Antibody Substitutions Against an Acyl-CoA Thioesterase

The target is an acyl-CoA thioesterase from the PVC group: MEKADTVRFDNYKVIKPEDLNHYGYLFGGKLLQWVDEFSWIAASIEFPNHSFVTLEMDKVEFRRSVRQGAILQFAIEKIYQGRASVKYQVKVFVKNDPAENHHEIFRTNVTFVSVDSNQKIRPIFTH

The starting antibody Fv, with heavy (HC) and light (LC) chains each numbered sequentially: VH: QVQLVQSGAEVKKPGASVKVSCKAFGYTFTDHEIHWVRQAPGQGLEWVGWIYPGSGKTNYAQKFQGRVTMTRDTSISTAYMELSRLRSDDTAVYYCARSPKEGLYFDIWGQGTMVTVSS VL: DIQMTQSPSSVSASVGDRVTIACRASESVLIFLNWYQQRPGKAPQLLIYAASDLGSGVPSRFSGSGSGTDFTLTINSLQPEDFATYYCQQVNLDPLTFGGGTKLEIK

This is the structural model for those sequences.
Amino acid sequence: MEKADTVRFDNYKVIKPEDLNHYGYLFGGKLLQWVDEFSWIAASIEFPNHSFVTLEMDKVEFRRSVRQGAILQFAIEKIYQGRASVKYQVKVFVKNDPAENHHEIFRTNVTFVSVDSNQKIRPIFTH
Amino acid sequence: QVQLVQSGAEVKKPGASVKVSCKAFGYTFTDHEIHWVRQAPGQGLEWVGWIYPGSGKTNYAQKFQGRVTMTRDTSISTAYMELSRLRSDDTAVYYCARSPKEGLYFDIWGQGTMVTVSS
Amino acid sequence: DIQMTQSPSSVSASVGDRVTIACRASESVLIFLNWYQQRPGKAPQLLIYAASDLGSGVPSRFSGSGSGTDFTLTINSLQPEDFATYYCQQVNLDPLTFGGGTKLEIK
């Protein structure tokens, strides 16, 4: 069955003309920006009173083109927590596909490190 | 000035329990984790667990789960580690160490407490 | 649990030498790796934290490097007081685990 005790976040974007590259498809850089931002938001909500910086993002492959008017779902789930780091898996689906199925178009993991105001690494304090 | 001072050496028989104390000086005891690390004679360092004195929350290495209890008394700035059902391979020096709230390291160590388990 | 493997288990060197000690983690610990020095009969003392940052009061002849799974402690211009055992420690995940130690003997 389910992932009891798992925190999940969903974010949505509709693809607009300003999000497109010169071929008329979603700019890959925009997708990565949203992946980082939405996973950062997930970390910040789950661990209030902490500041996070992106340490790494796993392998990135753009396998499918996304056109104007697509509605993307960013499904975000924490998959790892260290003493000063958290990792979120981000899956991206097209939700308004006429083919009846969710089409996963992108997946990666984003790792954040907790930092203080001077960008020094700081433990995630949950006591 | 900042220091951790531990209780004296103990000799125990198999099956007994031992309780080692670790008194903190020179800093706010409730702000920082206290970790316990042991070292069998001629061997390396082995992590036992931690306590956060502010809340009393603990986490133990699986190997010690069910046999170790870590407590503290905030009124005297003292942490305790109790290990039960002792056996000869529990013979070791037991250290307490502070992990600062702002860090991921053990910056202050107690002097160590020798616990000898023999028949 | 994350296993930490140190090599060599012992090394002999002369005053003034450069000594390098390796530590390998069984899975990535990112940069969350510390080094401690332990003199005979004494408690360990912090040398390096976050893979490369010097602990308070630690001489600059000590340096650390590495990330992920492979880490190195380097002692430049070895001094007589550096005769000790050195331990790496990962602090990425509980249980916190130490390497088996490297004994440094002065010729």
């Amino acid at each position: 069955m389910e992932k009891a005790d798992t925190v999940r976040f969903d974010n949505y974007k509709v693809i607009k003309p300003e999000d497109l590259n010169h071929y008329g498809y979603l700019f890959g850089g925009k997708l990565l920006q949203w992946v980082d931002e939405f996973s950062w938001i997930a970390a910040s909500i789950e661990f209030p009173n902490h500041s996070f910086v992106t340490l790494e993002m796993d392998k990135v492959e753009f396998r499918r083109s996304v056109r104007q008017g697509a509605i993307l779902q960013f499904a975000i789930e924490k998959i790892y927590q260290g003493r000063a780091s958290v990792k979120y898996q981000v899956k991206v689906f097209v939700k308004n596909d006429p083919a009846e199925n969710h089409h996963e178009i992108f997946r990666t993991n984003v790792t954040f490190v907790s930092v203080d105001s001077n960008q020094k690494i700081r433990p995630i304090f949950t006591h | 000035q900042v220091q951790l001072v531990q209780s004296g050496a103990e000799v125990k028989k198999p099956g007994a329990s031992v309780k080692v104390s670790c008194k903190a000086f020179g800093y706010t005891f409730t702000d920082h984790e206290i970790h316990w690390v042991r070292q069998a004679p001629g061997q390396g360092l082995e992590w036992v667990g931690w306590i956060y004195p502010g809340s009393g929350k603990t986490n133990y290495a699986q190997k010690f789960q069910g046999r170790v209890t870590m407590t503290r008394d905030t009124s005297i700035s003292t942490a305790y580690m109790e290990l039960s059902r002792l056996r000869s391979d529990d013979t070791a020096v037991y250290y307490c160490a502070r992990s600062p709230k702002e860090g991921l390291y053990f910056d202050i160590w107690g002097q160590g407490t020798m616990v000898t388990v023999s028949s | 649990d994350i296993q930490m493997t140190q090599s060599p288990s012992s090394v002999s060197a002369s005053v003034g030498d450069r000594v390098t000690i390796a530590c390998r983690a069984s899975e990535s610990v990112l940069i969350f790796l510390n080094w401690y020095q332990q003199r005979p009969g004494k408690a360990p003392q912090l040398l390096i934290y976050a893979a490369s940052d010097l602990g308070s009061g630690v001489p600059s002849r000590f340096s650390g490097s590495g990330s992920g799974t492979d880490f190195t402690l380097t002692i430049n211009s070895l001094q007589p007081e550096d005769f000790a055992t050195y331990y790496c420690q990962q602090v990425n995940l509980d249980p916190l685990t130490f390497g088996g130690g490297t004994k440094l003997e002065i010729k």

All structures and outcomes here are computed rather than measured, so real binding may differ.

1. Problem: In the model, does HC E33N with HC L104F tighten or loosen the complex? Solution: It loosens the predicted complex, so the starting design remains the baseline. In CDR-H1, Glu33 forms a salt bridge with target Arg83 and a hydrogen bond with target His127; neutral Asn33 keeps neither. In CDR-H3, Phe104 retains Leu104's packing against target Arg83 but not Pro123. The pose also shifts, and neither substitution can be blamed alone.

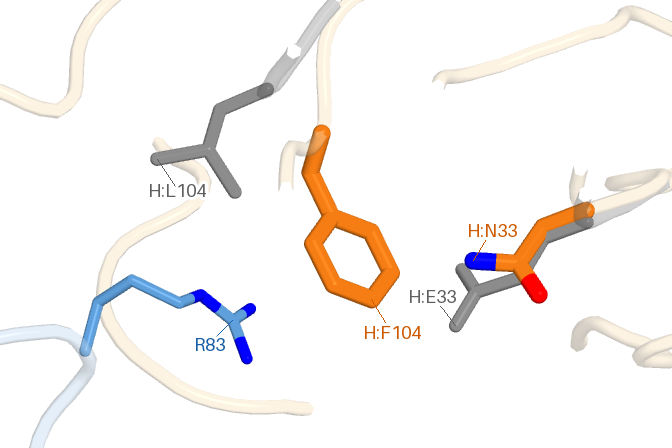
HC E33N and L104F near target Arg83, with the old binder overlaid on the new pose (old side chains gray, new orange, target blue). Each close-up shows one of several predicted models, with close polar atoms joined by dashes; some don't hold up in repeat predictions, and the text doesn't count them.

2. Problem: How does predicted binding shift, if at all, with HC G103R? Solution: It shifts upward, and this candidate becomes the baseline. Gly103 in CDR-H3 only grazes target Pro123, whereas the long, positive arginine pairs with target Asp116. An unfavorable approach of HC Glu102 to that aspartate disappears, and LC Asp53 pairs with target Lys120. Better charge matching probably contributes.

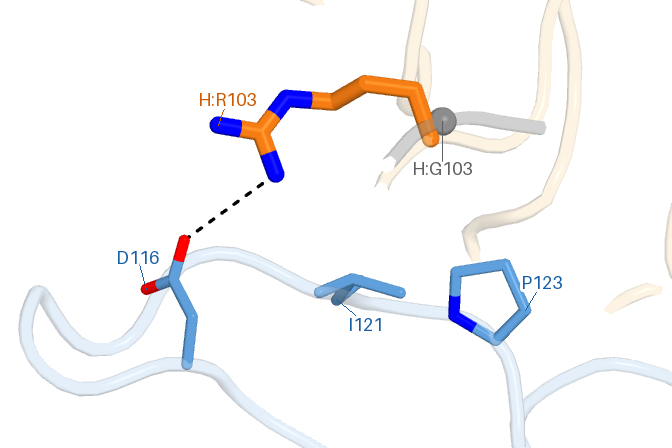
HC G103R with target Asp116, Ile121 and Pro123.

3. Problem: Give a verdict on HC S99E: tighter, looser or the same predicted binding? Solution: About the same, so the baseline stays. Ser99 in CDR-H3 has no lasting contact, while Glu99 forms a salt bridge with target Arg83. The contacts do not explain why this brings no gain.

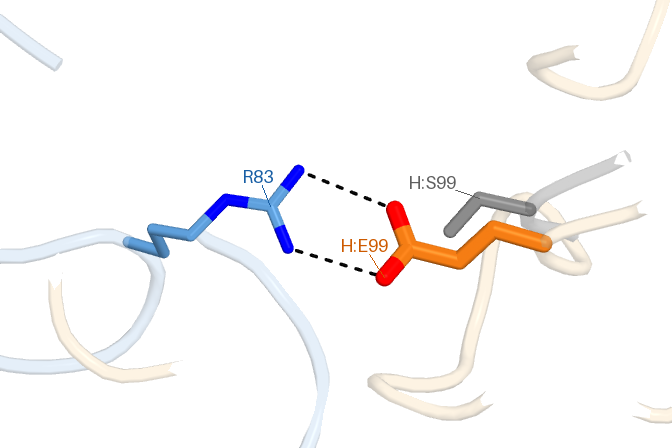
HC S99E with target Arg83.

4. Problem: Do HC K101M and E102W tighten or loosen the modelled complex? Solution: They loosen it and are dropped. In CDR-H3, Met101 rests against target Phe125, where lysine only brushed target Pro123. Trp102, however, trades glutamate's salt bridge to target Arg122 for glancing contacts, a loss that may outweigh the new packing.

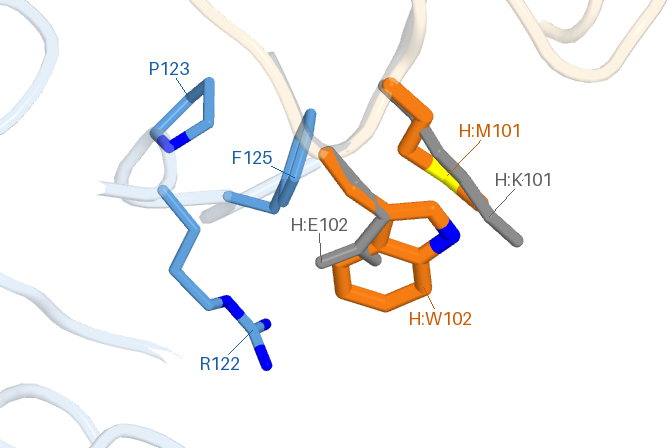
HC K101M and E102W with target Arg122, Pro123 and Phe125.

5. Problem: Can you tell how predicted binding shifts with HC S99E plus LC F32M? Solution: It shifts upward, and both join the baseline. HC Glu99 again pairs with target Arg83. In CDR-L1, Met32 keeps phenylalanine's contacts with target Ala84, Val113 and Ile121, but not Ser85. Since S99E alone changes little, F32M appears to matter, alone or in combination; flexible methionine may fit this nonpolar patch better.

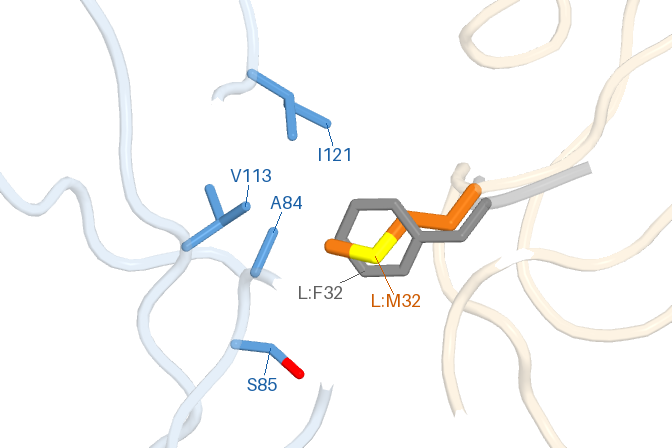
LC F32M with target Ala84, Ser85, Val113 and Ile121.

6. Problem: What is the verdict on HC E102D: tighter, looser or the same in the model? Solution: About the same, and the baseline keeps HC Glu102. The shorter aspartate still reaches target Arg122, suggesting that either acid suits this CDR-H3 position.

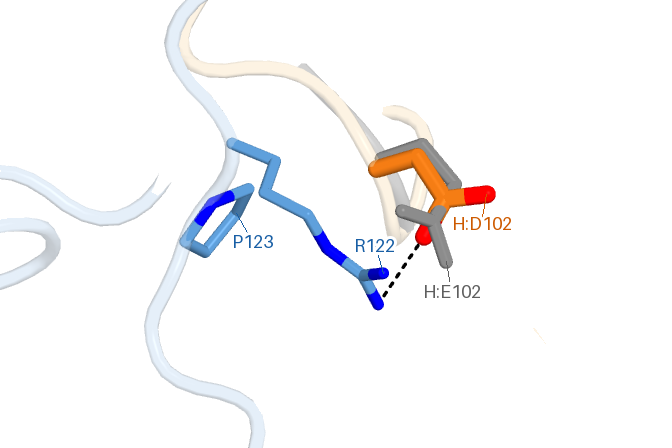
HC E102D with target Arg122 and Pro123.

7. Problem: In the model, do LC M32V and V91S tighten or loosen the complex? Solution: Neither; the modelled strength is about unchanged, and the baseline stands. The smaller Val32 in CDR-L1 holds target Ile121 but loses target Ala84 and Val113. CDR-L3 position 91 skims target Arg83 either way. New packing between HC Leu104 and target Arg122 may offset the losses.

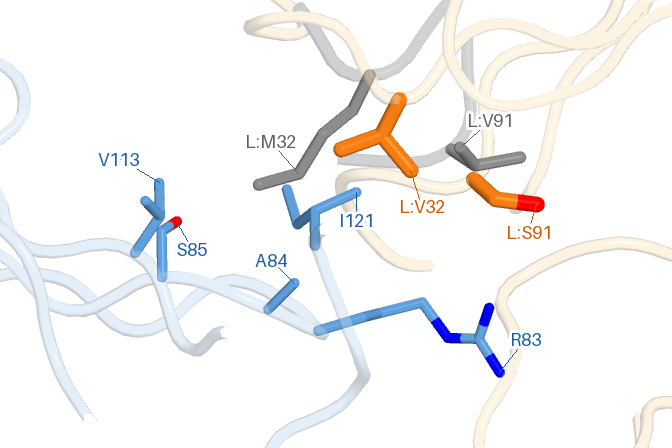
LC M32V and V91S with target Arg83, Ala84, Val113 and Ile121.

8. Problem: How, if at all, does computed binding shift with HC Y52N and LC L93N? Solution: It hardly shifts, and neither is kept. In CDR-H2, Asn52 largely gives up tyrosine's contact with target His127. In CDR-L3, Asn93 replaces leucine's packing against target Met1 and Tyr80 with a hydrogen bond to that tyrosine. The effects may cancel, or each may be small.

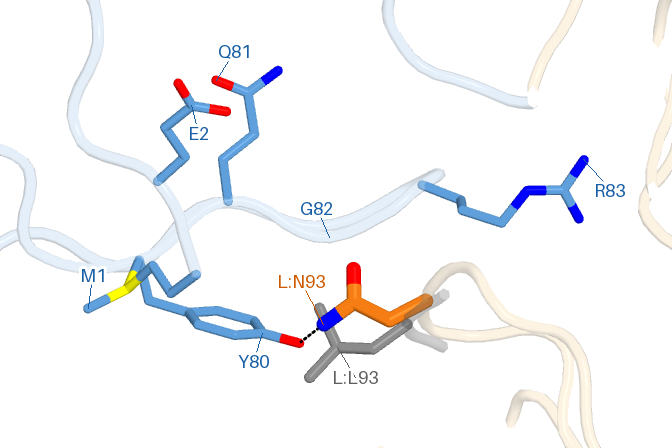
LC L93N with target Met1, Tyr80 and nearby residues.

9. Problem: Give a verdict on HC W50N with LC D53Y: tighter, looser or the same predicted binding? Solution: Looser, so the baseline stays. In CDR-H2, Trp50 lies against target His127, while the small Asn50 makes no stable contact. In CDR-L2, uncharged Tyr53 cannot keep aspartate's salt bridge with target Lys120. Either loss could be responsible.

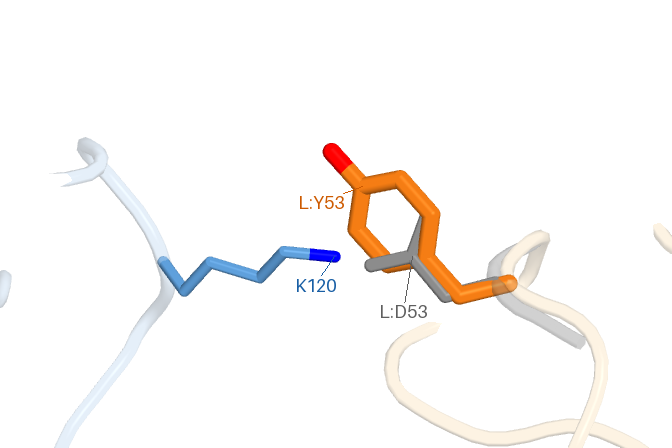
LC D53Y with target Lys120.

10. Problem: Do HC R103F and LC L96I tighten or loosen the modelled complex? Solution: Neither appreciably, and both are set aside. HC Phe103 loses arginine's salt bridge to target Asp116, and HC Glu102 parts from target Arg122. In CDR-L3, Ile96 meets target Arg83 as leucine does. New packing of HC Glu33 against target His127 may compensate, but these salt bridges seem dispensable here.

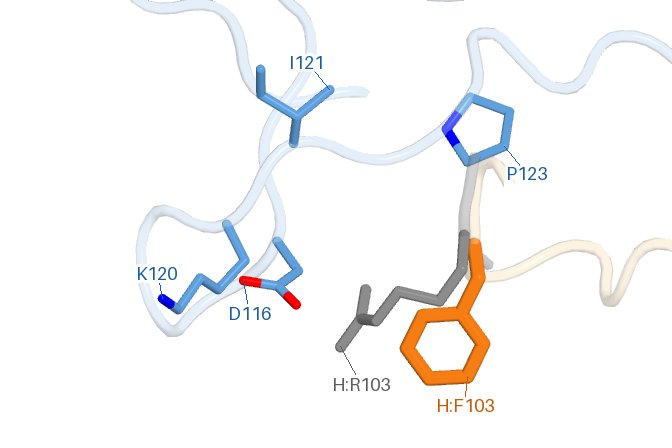
HC R103F with target Asp116, Lys120, Ile121 and Pro123.

11. Problem: Can you tell how predicted binding shifts with HC E33S and LC N92E? Solution: It shifts upward, giving a new baseline. HC Ser33 gives up glutamate's bonds to target Arg83 and His127. In CDR-L3, Glu92 keeps asparagine's hydrogen bonds to target Tyr80 and Ser85 and its backbone bond to target Arg83, while adding packing against the tyrosine. A longer, charged acceptor plausibly suits these hydroxyl groups, though the substitutions are not tested separately.

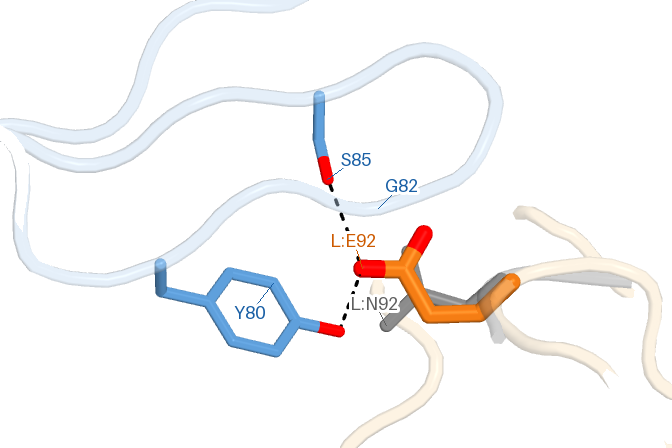
LC N92E with target Tyr80, Gly82 and Ser85.

12. Problem: What is the verdict on HC S33E with LC L30V, Y49T and P95H: tighter, looser or the same in the model? Solution: Tighter, and all enter the baseline. Restored HC Glu33 packs against and hydrogen-bonds to target His127. In CDR-L1, Val30 meets target Ser85 instead of Leu55, which LC Ile31 now covers. LC positions 49 (framework) and 95 (CDR-L3) make no lasting contact before or after. HC Arg103 gains a hydrogen bond to the backbone of target Ile121, while LC Asp53 loses its salt bridge. No single substitution can take the credit.

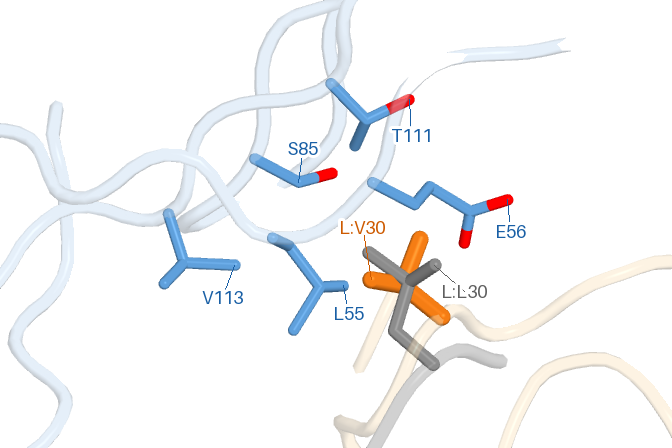
LC L30V with target Leu55, Ser85, Thr111 and Val113.

13. Problem: In the model, do LC E92M and L93Q tighten or loosen the complex? Solution: They loosen the predicted complex greatly and are dropped. In CDR-L3, Met92 keeps the packing and backbone bond but loses the hydrogen bonds to target Tyr80 and Ser85. LC position 93 makes only faint contact either way. The missing bonds are a likely cause, although L93Q may contribute.

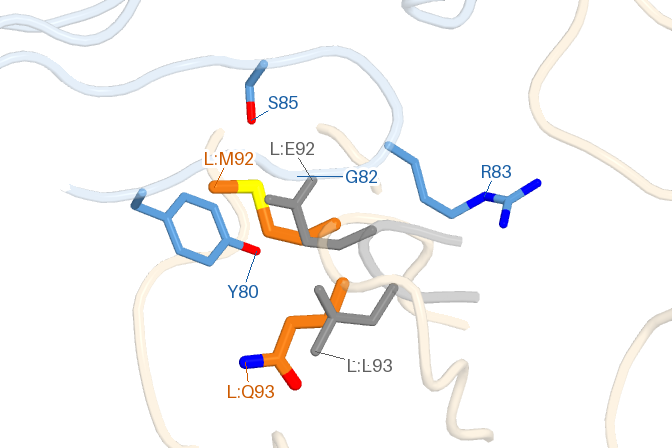
LC E92M and L93Q with target Tyr80, Arg83 and Ser85.

14. Problem: How does predicted binding shift, if at all, with LC E92H? Solution: It shifts downward, and the baseline stands. LC His92 still rests against target Tyr80 but loses glutamate's side-chain hydrogen bonds, and HC Arg103 loses its bond to target Ile121. This lone substitution suggests that packing cannot replace a well-placed acceptor here.

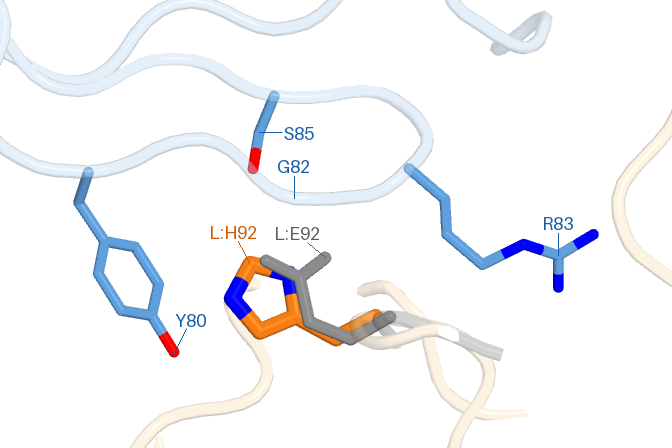
LC E92H with target Tyr80, Arg83 and Ser85.

The best design is candidate 12, predicted to bind far better than the start. It carries HC S99E and G103R with LC L30V, F32M, Y49T, N92E and P95H: VH: QVQLVQSGAEVKKPGASVKVSCKAFGYTFTDHEIHWVRQAPGQGLEWVGWIYPGSGKTNYAQKFQGRVTMTRDTSISTAYMELSRLRSDDTAVYYCAREPKERLYFDIWGQGTMVTVSS VL: DIQMTQSPSSVSASVGDRVTIACRASESVVIMLNWYQQRPGKAPQLLITAASDLGSGVPSRFSGSGSGTDFTLTINSLQPEDFATYYCQQVELDHLTFGGGTKLEIK

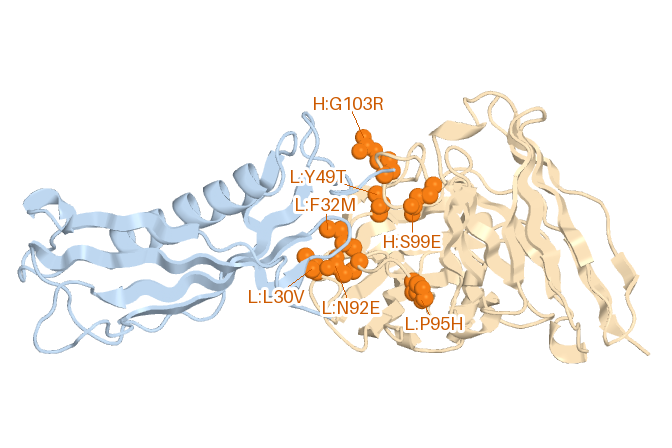
The final complex, with the target pale blue, the binder pale orange and side chains that differ from the start as orange spheres.

For this target, the predictions favor glutamate at LC 92, accepting hydrogen bonds from target Tyr80 and Ser85. They favor nonpolar side chains at LC 31 and 32, notably Met32, over target Leu55, Ala84, Val113 and Ile121. In CDR-H3 they favor complementary charges, with HC Glu99 facing target Arg83, an acid at HC 102 facing target Arg122, and HC Arg103 facing target Asp116, although a salt bridge does not guarantee a gain. HC Leu104 covers target Arg83 and Pro123, while HC Glu33, Trp50 and Tyr52 surround target His127.

The predictions disfavor giving up the hydrogen bonds at LC 92. They also disfavor the pairs HC E33N with L104F, HC K101M with E102W, and HC W50N with LC D53Y, each of which removes an acid facing a basic target residue.